The surface that this nanobody covered on ImmR, an HTH-type transcriptional regulator from Bacteroidota, was a largely nonpolar patch of helices, bordered by a short loop and the tail of the chain. Every structure and binding effect described here was predicted by a model, and none was observed in an experiment.

The target's sequence was: METQALKELGRIIREKREEKGLTQIEVADKAELDRNYIGMVERGERNPSYLSLIKIAKGLNITVDQLIKP

The nanobody began as: QVQLVESVGGLVQPGDSLRLSCAASGPTSSIKGVAWFRQVPGKEREFVSHINRNGLIIYADSVEGRFTISRDSAKRTVYLQMNTLAPEDTAAYYCAAMTGGFRYLFEVIGYDSWGQGTLVTVSS

This is the structural model for those sequences.
């Protein structure tokens, strides 16, 4: 079951990606993740693991802290 | 100061389950997130799982699918349900709270309140 927290995380990732002018494929390539994975996370369809979040943040050239609100 | 007390751990067999609790007291409304870390002697504490105030949950890859973090806000308690335990899960487990800021979610320095630690041993 998807949670509001997963939807919010996906929204923030999309926002940061769009601010950087990057496509989902470009982020996935930079993060060394499957090309469909970014889209699934942005839609709240995947709960990224610790390492996946670090990779996404690196692909966006931001810190993980910028993806998660308290 | 926020104070954290972990439940007693235990000695279990591979494949067993064990549930840890982390009871918080003091100014618990200041808690922005709670994490579990674990430490094998001679190694650095390593991230296990995090739950923030908004209910976002993150797991280390080595425990995802086997461990579940949860929170009972009425009891001011965070739990770690550990299923399918393996000898590699043997460690001292610590709960930690983030109250001063909301940064470094996966690192020890991000957490300013710590439990005493509890030993979980999975026989080999």
């Amino acid at each position: 079951m998807e949670t509001q927290a997963l939807k919010e995380l996906g929204r923030i990732i999309r926002e940061k990606r769009e601010e950087k002018g990057l496509t989902q494929i470009e982020v996935a390539d930079k993060a060394e993740l499957d090309r469909n994975y970014i889209g699934m996370v942005e839609r709240g369809e995947r709960n990224p693991s610790y390492l996946s979040l670090i990779k996404i943040a690196k692909g966006l050239n931001i810190t993980v802290d910028q993806l998660i609100k308290p | 100061q926020v104070q954290l007390v972990e439940s007693v751990g235990g000695l279990v067999q591979p494949g067993d389950s064990l549930r840890l609790s982390c009871a918080a007291s003091g100014p618990t409304s200041s808690i922005k997130g709670v994490a579990w870390f674990r430490q094998v002697p001679g190694k650095e504490r390593e991230f296990v799982s995090h739950i923030n105030r908004n209910g976002l949950i993150i797991y280390a890859d080595s425990v995802e699918g086997r461990f579940t973090i949860s929170r009972d806000s009425a009891k001011r308690t965070v739990y770690l349900q550990m299923n399918t335990l393996a000898p590699e899960d043997t460690a001292a487990y610590y709960c930690a709270a983030m109250t001063g800021g909301f940064r470094y979610l996966f690192e020890v320095i991000g957490y300013d309140s710590w439990g005493q630690g509890t030993l979980v041993t999975v026989s080999s």

Numbering runs sequentially along each chain, not by an antibody scheme, and residues are the nanobody's unless assigned to the target. At the outset, CDR2 hydrogen-bonded to the target's loop and tail, CDR3 lay against its helices and tail, and the framework contributed Phe47 and Asp61.

We can think of round one, phenylalanine in place of Asn52 in CDR2, as a large predicted upgrade to binding. The asparagine had hydrogen-bonded to the backbone of target Lys69, whereas the ring rested on target Ile68. Burying nonpolar surface apparently outweighed that bond and a few lost contacts nearby. This became the current lead.

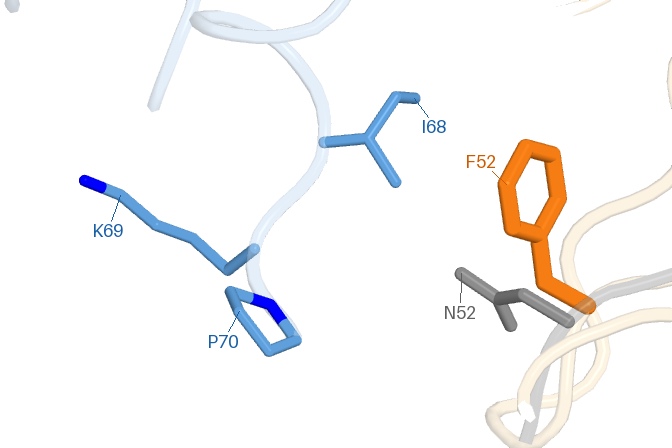
Phenylalanine (orange) in place of Asn52 (gray), with target Ile68, Lys69 and Pro70 (blue). Throughout, dashed lines are the polar contacts of just the one model drawn; the discussion ignores those that don't recur across predictions.

For round two, aspartate in place of Asn54 and tyrosine in place of Ile58, predicted binding was far lower, and no reliable complex emerged. Asn54 had only grazed the target, but Ile58 had nestled against target Tyr50 and Leu53, where a tyrosine may not have fitted.

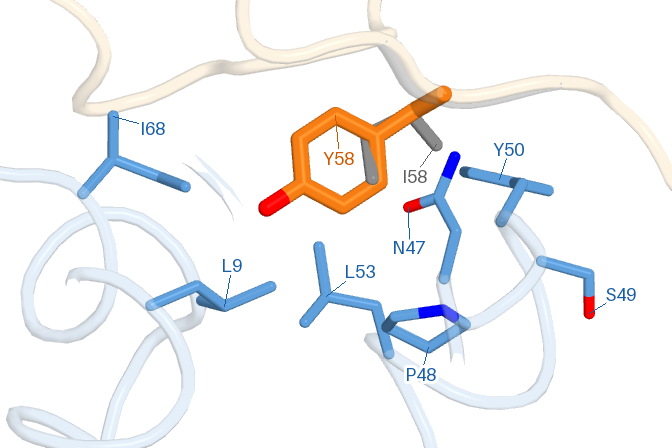
Tyrosine in place of Ile58, overlaid on the earlier pose, with target Tyr50 and Leu53.

Had the lead taken on round three's phenylalanine in place of Asn54 and leucine in place of Ile57, the expected result would have been a loss of binding. The ring reached target Ile68 and Pro70, and position 57 kept its backbone bond to target Asn47, so the contacts left the loss unexplained.

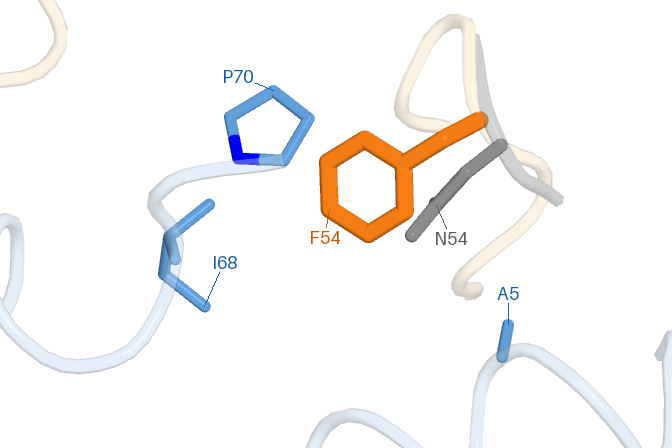
Phenylalanine in place of Asn54, with target Ala5, Ile68 and Pro70.

Relative to the current lead, round four's leucines in place of Phe52 and Phe102 were predicted to bind far worse. Leu52 merely brushed target Ile68, while position 102, in CDR3, kept target Pro70 but let go of target Ile68 and Lys69. Removing both rings perhaps left the tail poorly covered.

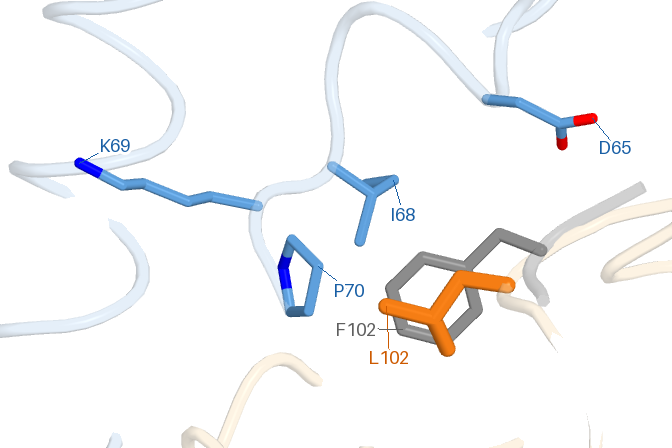
Leucine in place of Phe102, with target Ile68, Lys69 and Pro70.

Round five, phenylalanine in place of Asn54 alone, amounted to a predicted downgrade. A glancing touch on target Met1 and Ala5 gave way to packing on target Ile68, yet the added contact did not help. The ring was thus unfavorable even without Leu57.

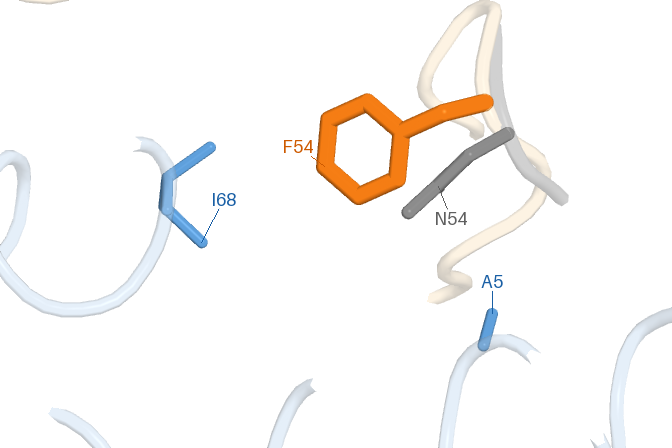
Phenylalanine in place of Asn54, with target Ala5 and Ile68.

For round six, lysine in place of Phe102 and valine in place of Phe106, computed binding was much lower, with no dependable pose. The rings had covered the target's tail and its Tyr50 and Leu53, respectively. A charge and a shorter side chain probably suited those surfaces poorly.

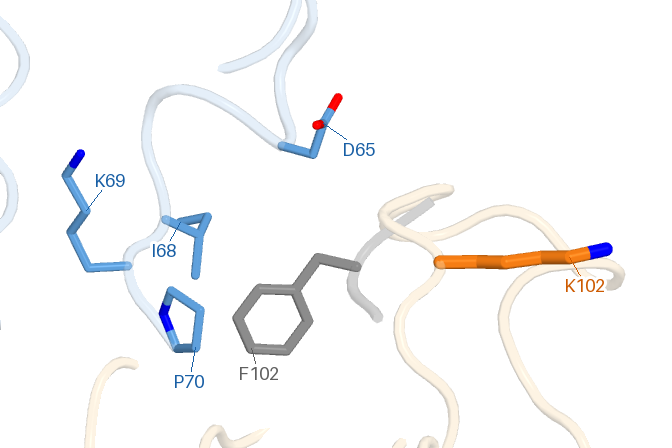
Lysine in place of Phe102, overlaid on the earlier pose, with target Ile68, Lys69 and Pro70.

When the nanobody took on methionine in place of Val34 and glycine in place of Phe102 in round seven, the result was a predicted improvement. Position 34, in CDR1, had no lasting target contact before or after. Glycine gave up the ring's packing, but Lys32 now reached target Pro70 and Leu56 reached target Ile68. The loops may have settled differently, though neither substitution could be credited alone. Both were carried forward.

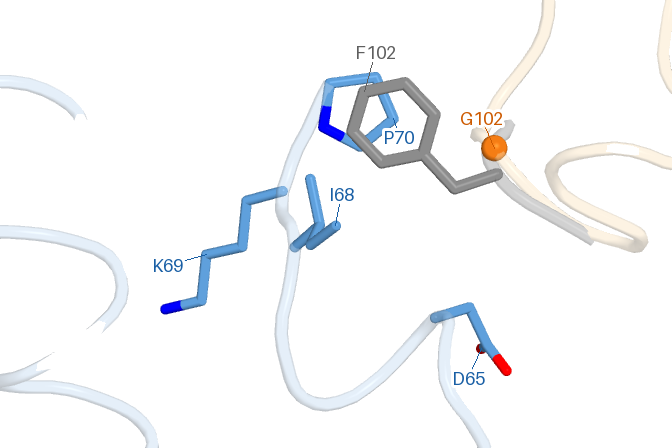
Glycine in place of Phe102, with target Asp65, Ile68, Lys69 and Pro70.

Against that lead, round eight's lysine in place of Ile58 and threonine in place of Gly102 were expected to bind far worse. The variant could not be placed with confidence. One plausible cost was burying a charge where isoleucine had met target Tyr50 and Leu53.

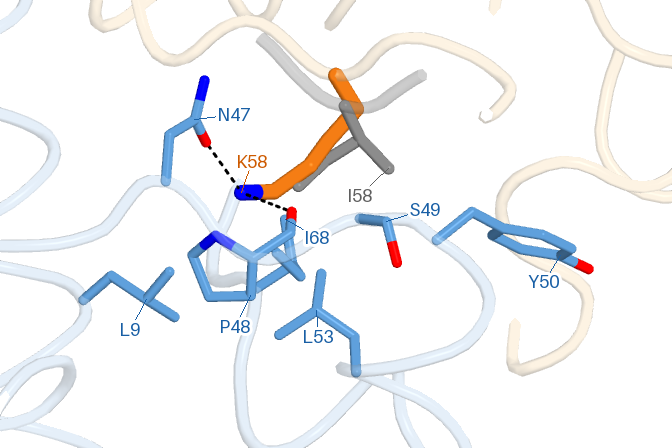
Lysine in place of Ile58, with target Tyr50 and Leu53.

Think of round nine, histidine in place of Ile57 and leucine in place of Ile58, as a steep modelled downgrade. His57 kept the backbone bond to target Asn47 and added a hydrogen bond to target Glu2, but Leu58 only skimmed target Tyr50 and Leu53. That suggested isoleucine's shape mattered as well as its greasiness.

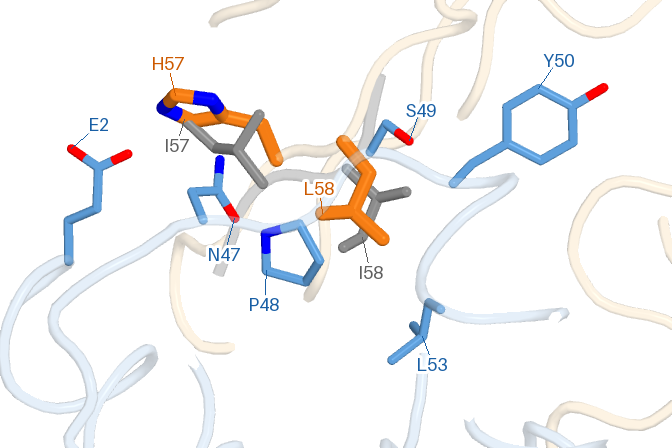
Histidine in place of Ile57 and leucine in place of Ile58, with target Glu2, Asn47, Tyr50 and Leu53.

For round ten, arginine in place of Leu105 in CDR3, predicted binding fell sharply. Leucine had lain against target Val64, Asp65 and Ile68, while arginine held no stable contact, despite the nearby acid. Lost nonpolar packing was the likely cause.

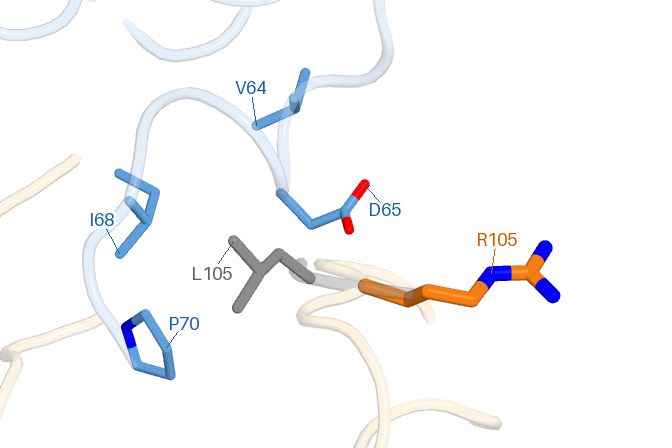
Arginine in place of Leu105, with target Val64, Asp65 and Ile68.

Had the lead adopted round eleven's arginine in place of Phe52, a large loss of binding would have been expected. Arginine still touched target Ile68 and added a bond to the backbone of target Lys69, and Arg103 formed a salt bridge with target Asp65. But Leu56 lost target Leu9, and Leu105 lost target Val64 and Asp65. Polar gains seemingly could not repay that packing.

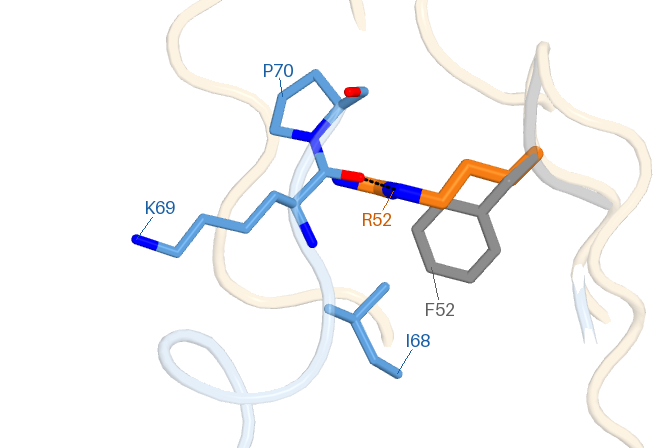
Arginine in place of Phe52, with target Ile68, Lys69 and Pro70.

Relative to the current lead, round twelve's histidines in place of Asn54 and Phe106 were computed to bind far worse, and gave no trustworthy pose. Asn54 had been peripheral, whereas Phe106 had sat among target Tyr50, Leu53 and Val64, probably a poor home for a more polar ring.

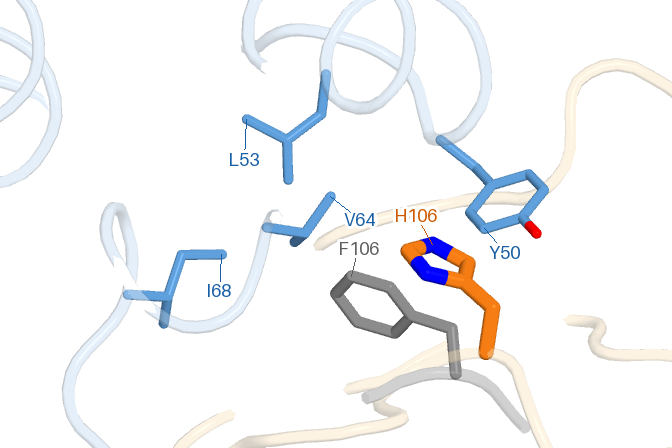
Histidine in place of Phe106, overlaid on the earlier pose, with target Tyr50, Leu53 and Val64.

Round thirteen, proline in place of Phe52 and aspartate in place of Asn54, was a severe predicted downgrade that left the complex uncertain. Proline removed the ring that had rested on target Ile68 and may have distorted CDR2, while aspartate added charge near target Ala5.

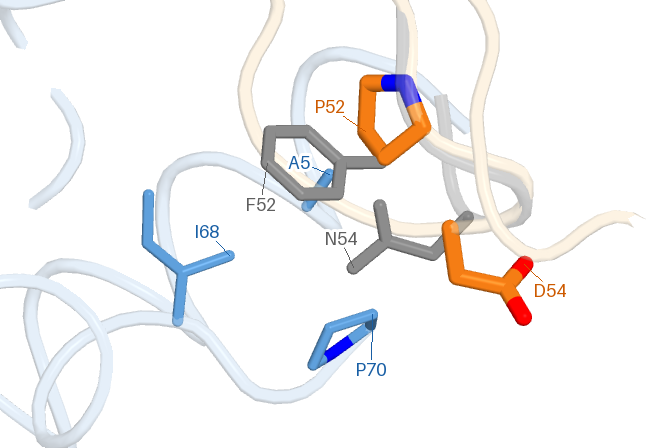
Proline in place of Phe52 and aspartate in place of Asn54, overlaid on the earlier pose, with target Ala5, Ile68 and Pro70.

For round fourteen, leucine in place of Phe52 and asparagine in place of Tyr104, predicted binding was higher. Position 52 shifted its packing from target Ile68 to target Pro70, and Phe106 picked up that isoleucine. Asn104 bonded through its backbone to target Asp65, where the lead's tyrosine had made no steady contact. The pair became the current lead. Leu52 had fared differently in round four, so its value may have depended on its companions.

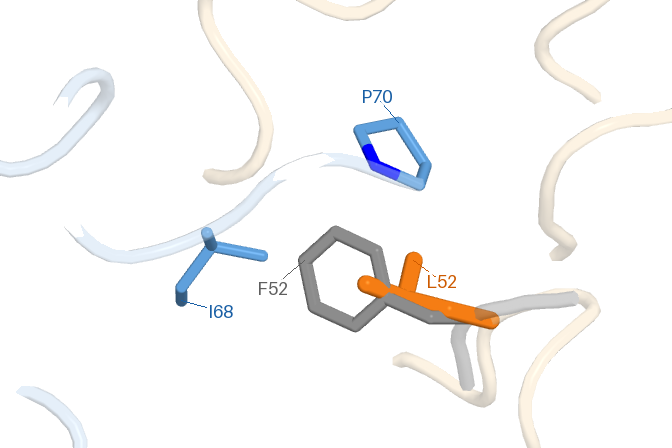
Leucine in place of Phe52, with target Ile68 and Pro70.

Taking on round fifteen's glycine in place of Ile58 and serine in place of Gly102 brought a heavy predicted loss of binding, with no convincing pose. Gly102 had scarcely touched the target, so stripping away the side chain that met target Tyr50 seemed the likelier cause.

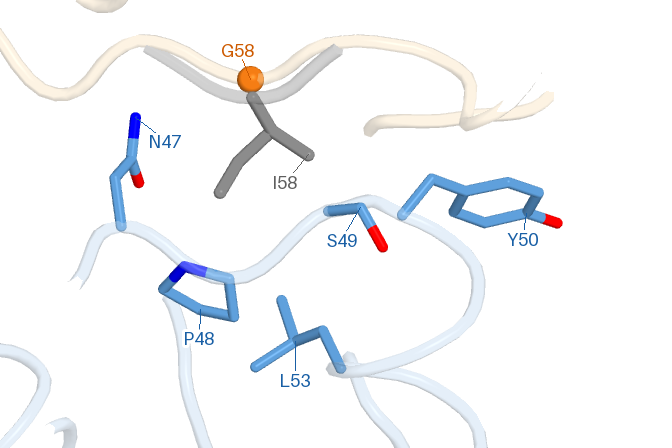
Glycine in place of Ile58, overlaid on the earlier pose, with target Tyr50 and Leu53.

Compared with the current lead, round sixteen's serine in place of Arg103 and histidine in place of Leu105 were predicted to bind much worse. Ser103 made closer contact with target Asp65, and His105 kept target Ile68 and Pro70. The contacts offered no explanation, though histidine's polarity may have been unwelcome there.

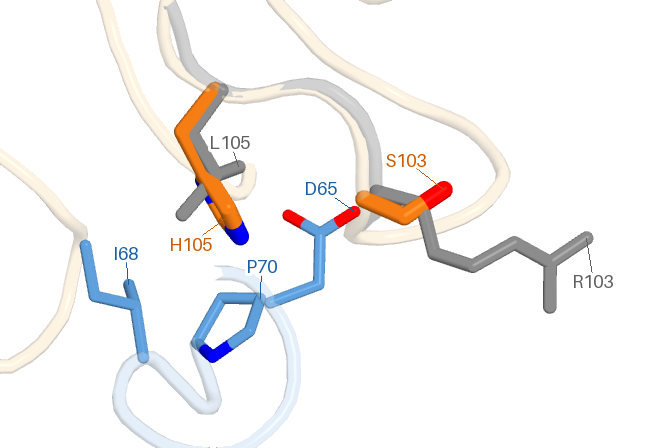
Serine in place of Arg103 and histidine in place of Leu105, with target Asp65, Ile68 and Pro70.

Think of round seventeen, leucine in place of Gly102, as a large computed downgrade. Leucine pressed on target Pro70, which glycine had only grazed, but Leu52 and Leu105 lost that proline and Phe106 lost target Ile68. The newcomer apparently displaced more useful neighbors.

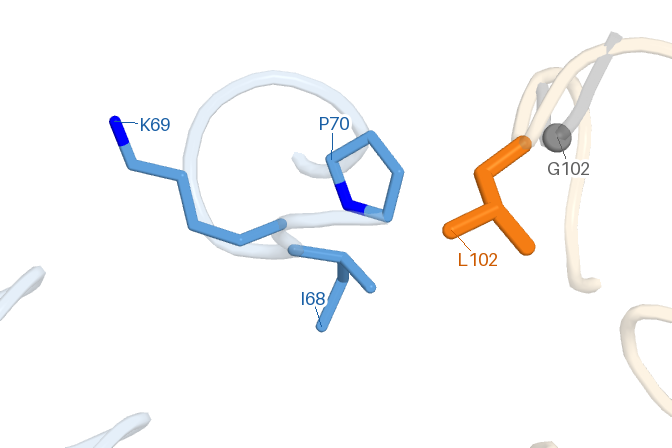
Leucine in place of Gly102, with target Ile68, Lys69 and Pro70.

For round eighteen, proline in place of Ile109 in CDR3, predicted binding held about steady. Neither residue engaged the target consistently, although Met98 gained a contact with target Pro70. The substitution was not kept.

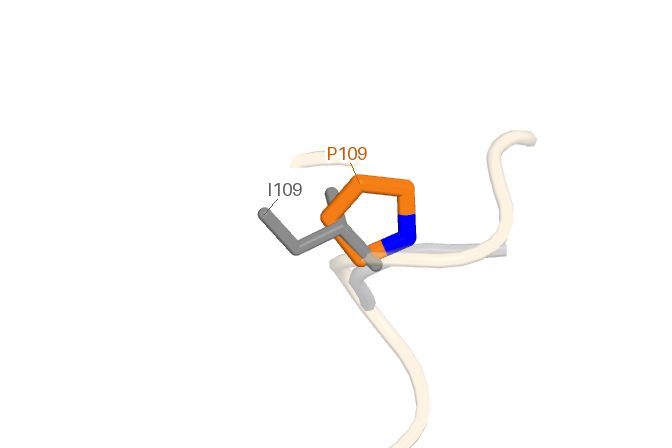
Proline in place of Ile109, with no target residue near enough to draw.

The best design was therefore round fourteen's, carrying Met34, Leu52, Gly102 and Asn104. It had a confidently modelled interface and was predicted to bind far better than the starting nanobody.

Its sequence was: QVQLVESVGGLVQPGDSLRLSCAASGPTSSIKGMAWFRQVPGKEREFVSHILRNGLIIYADSVEGRFTISRDSAKRTVYLQMNTLAPEDTAAYYCAAMTGGGRNLFEVIGYDSWGQGTLVTVSS

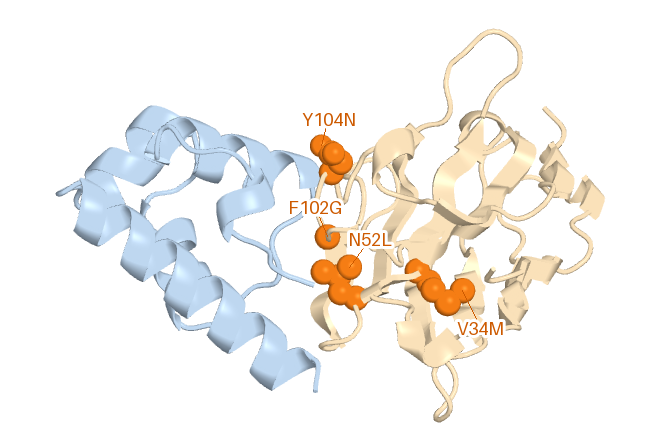
The final complex, with the target pale blue, the nanobody pale orange and the side chains changed from the start as orange spheres.

So what did this target want from a binder? The predictions favored well-fitted nonpolar side chains: isoleucine at 58 against target Tyr50, phenylalanine at 106 among target Tyr50, Leu53, Val64 and Ile68, leucine at 105 on the tail, and phenylalanine or, in the right company, leucine at 52. Around them, Leu56 covered target Ala5, Leu9 and Ile68, Phe47 met target Tyr50, and hydrogen bonds came from Asp61 and the backbones of 57, 59 and 104.

The predictions also favored keeping Asn54 and leaving room at 102, although Gly102, Met34 and Asn104 each arrived as half of a pair. They argued against charge at 52 or 105 and, less certainly because those substitutions came paired, against reshaping 58 or making 106 smaller or more polar. A new contact near the tail was no bargain when it cost the surrounding side chains their packing.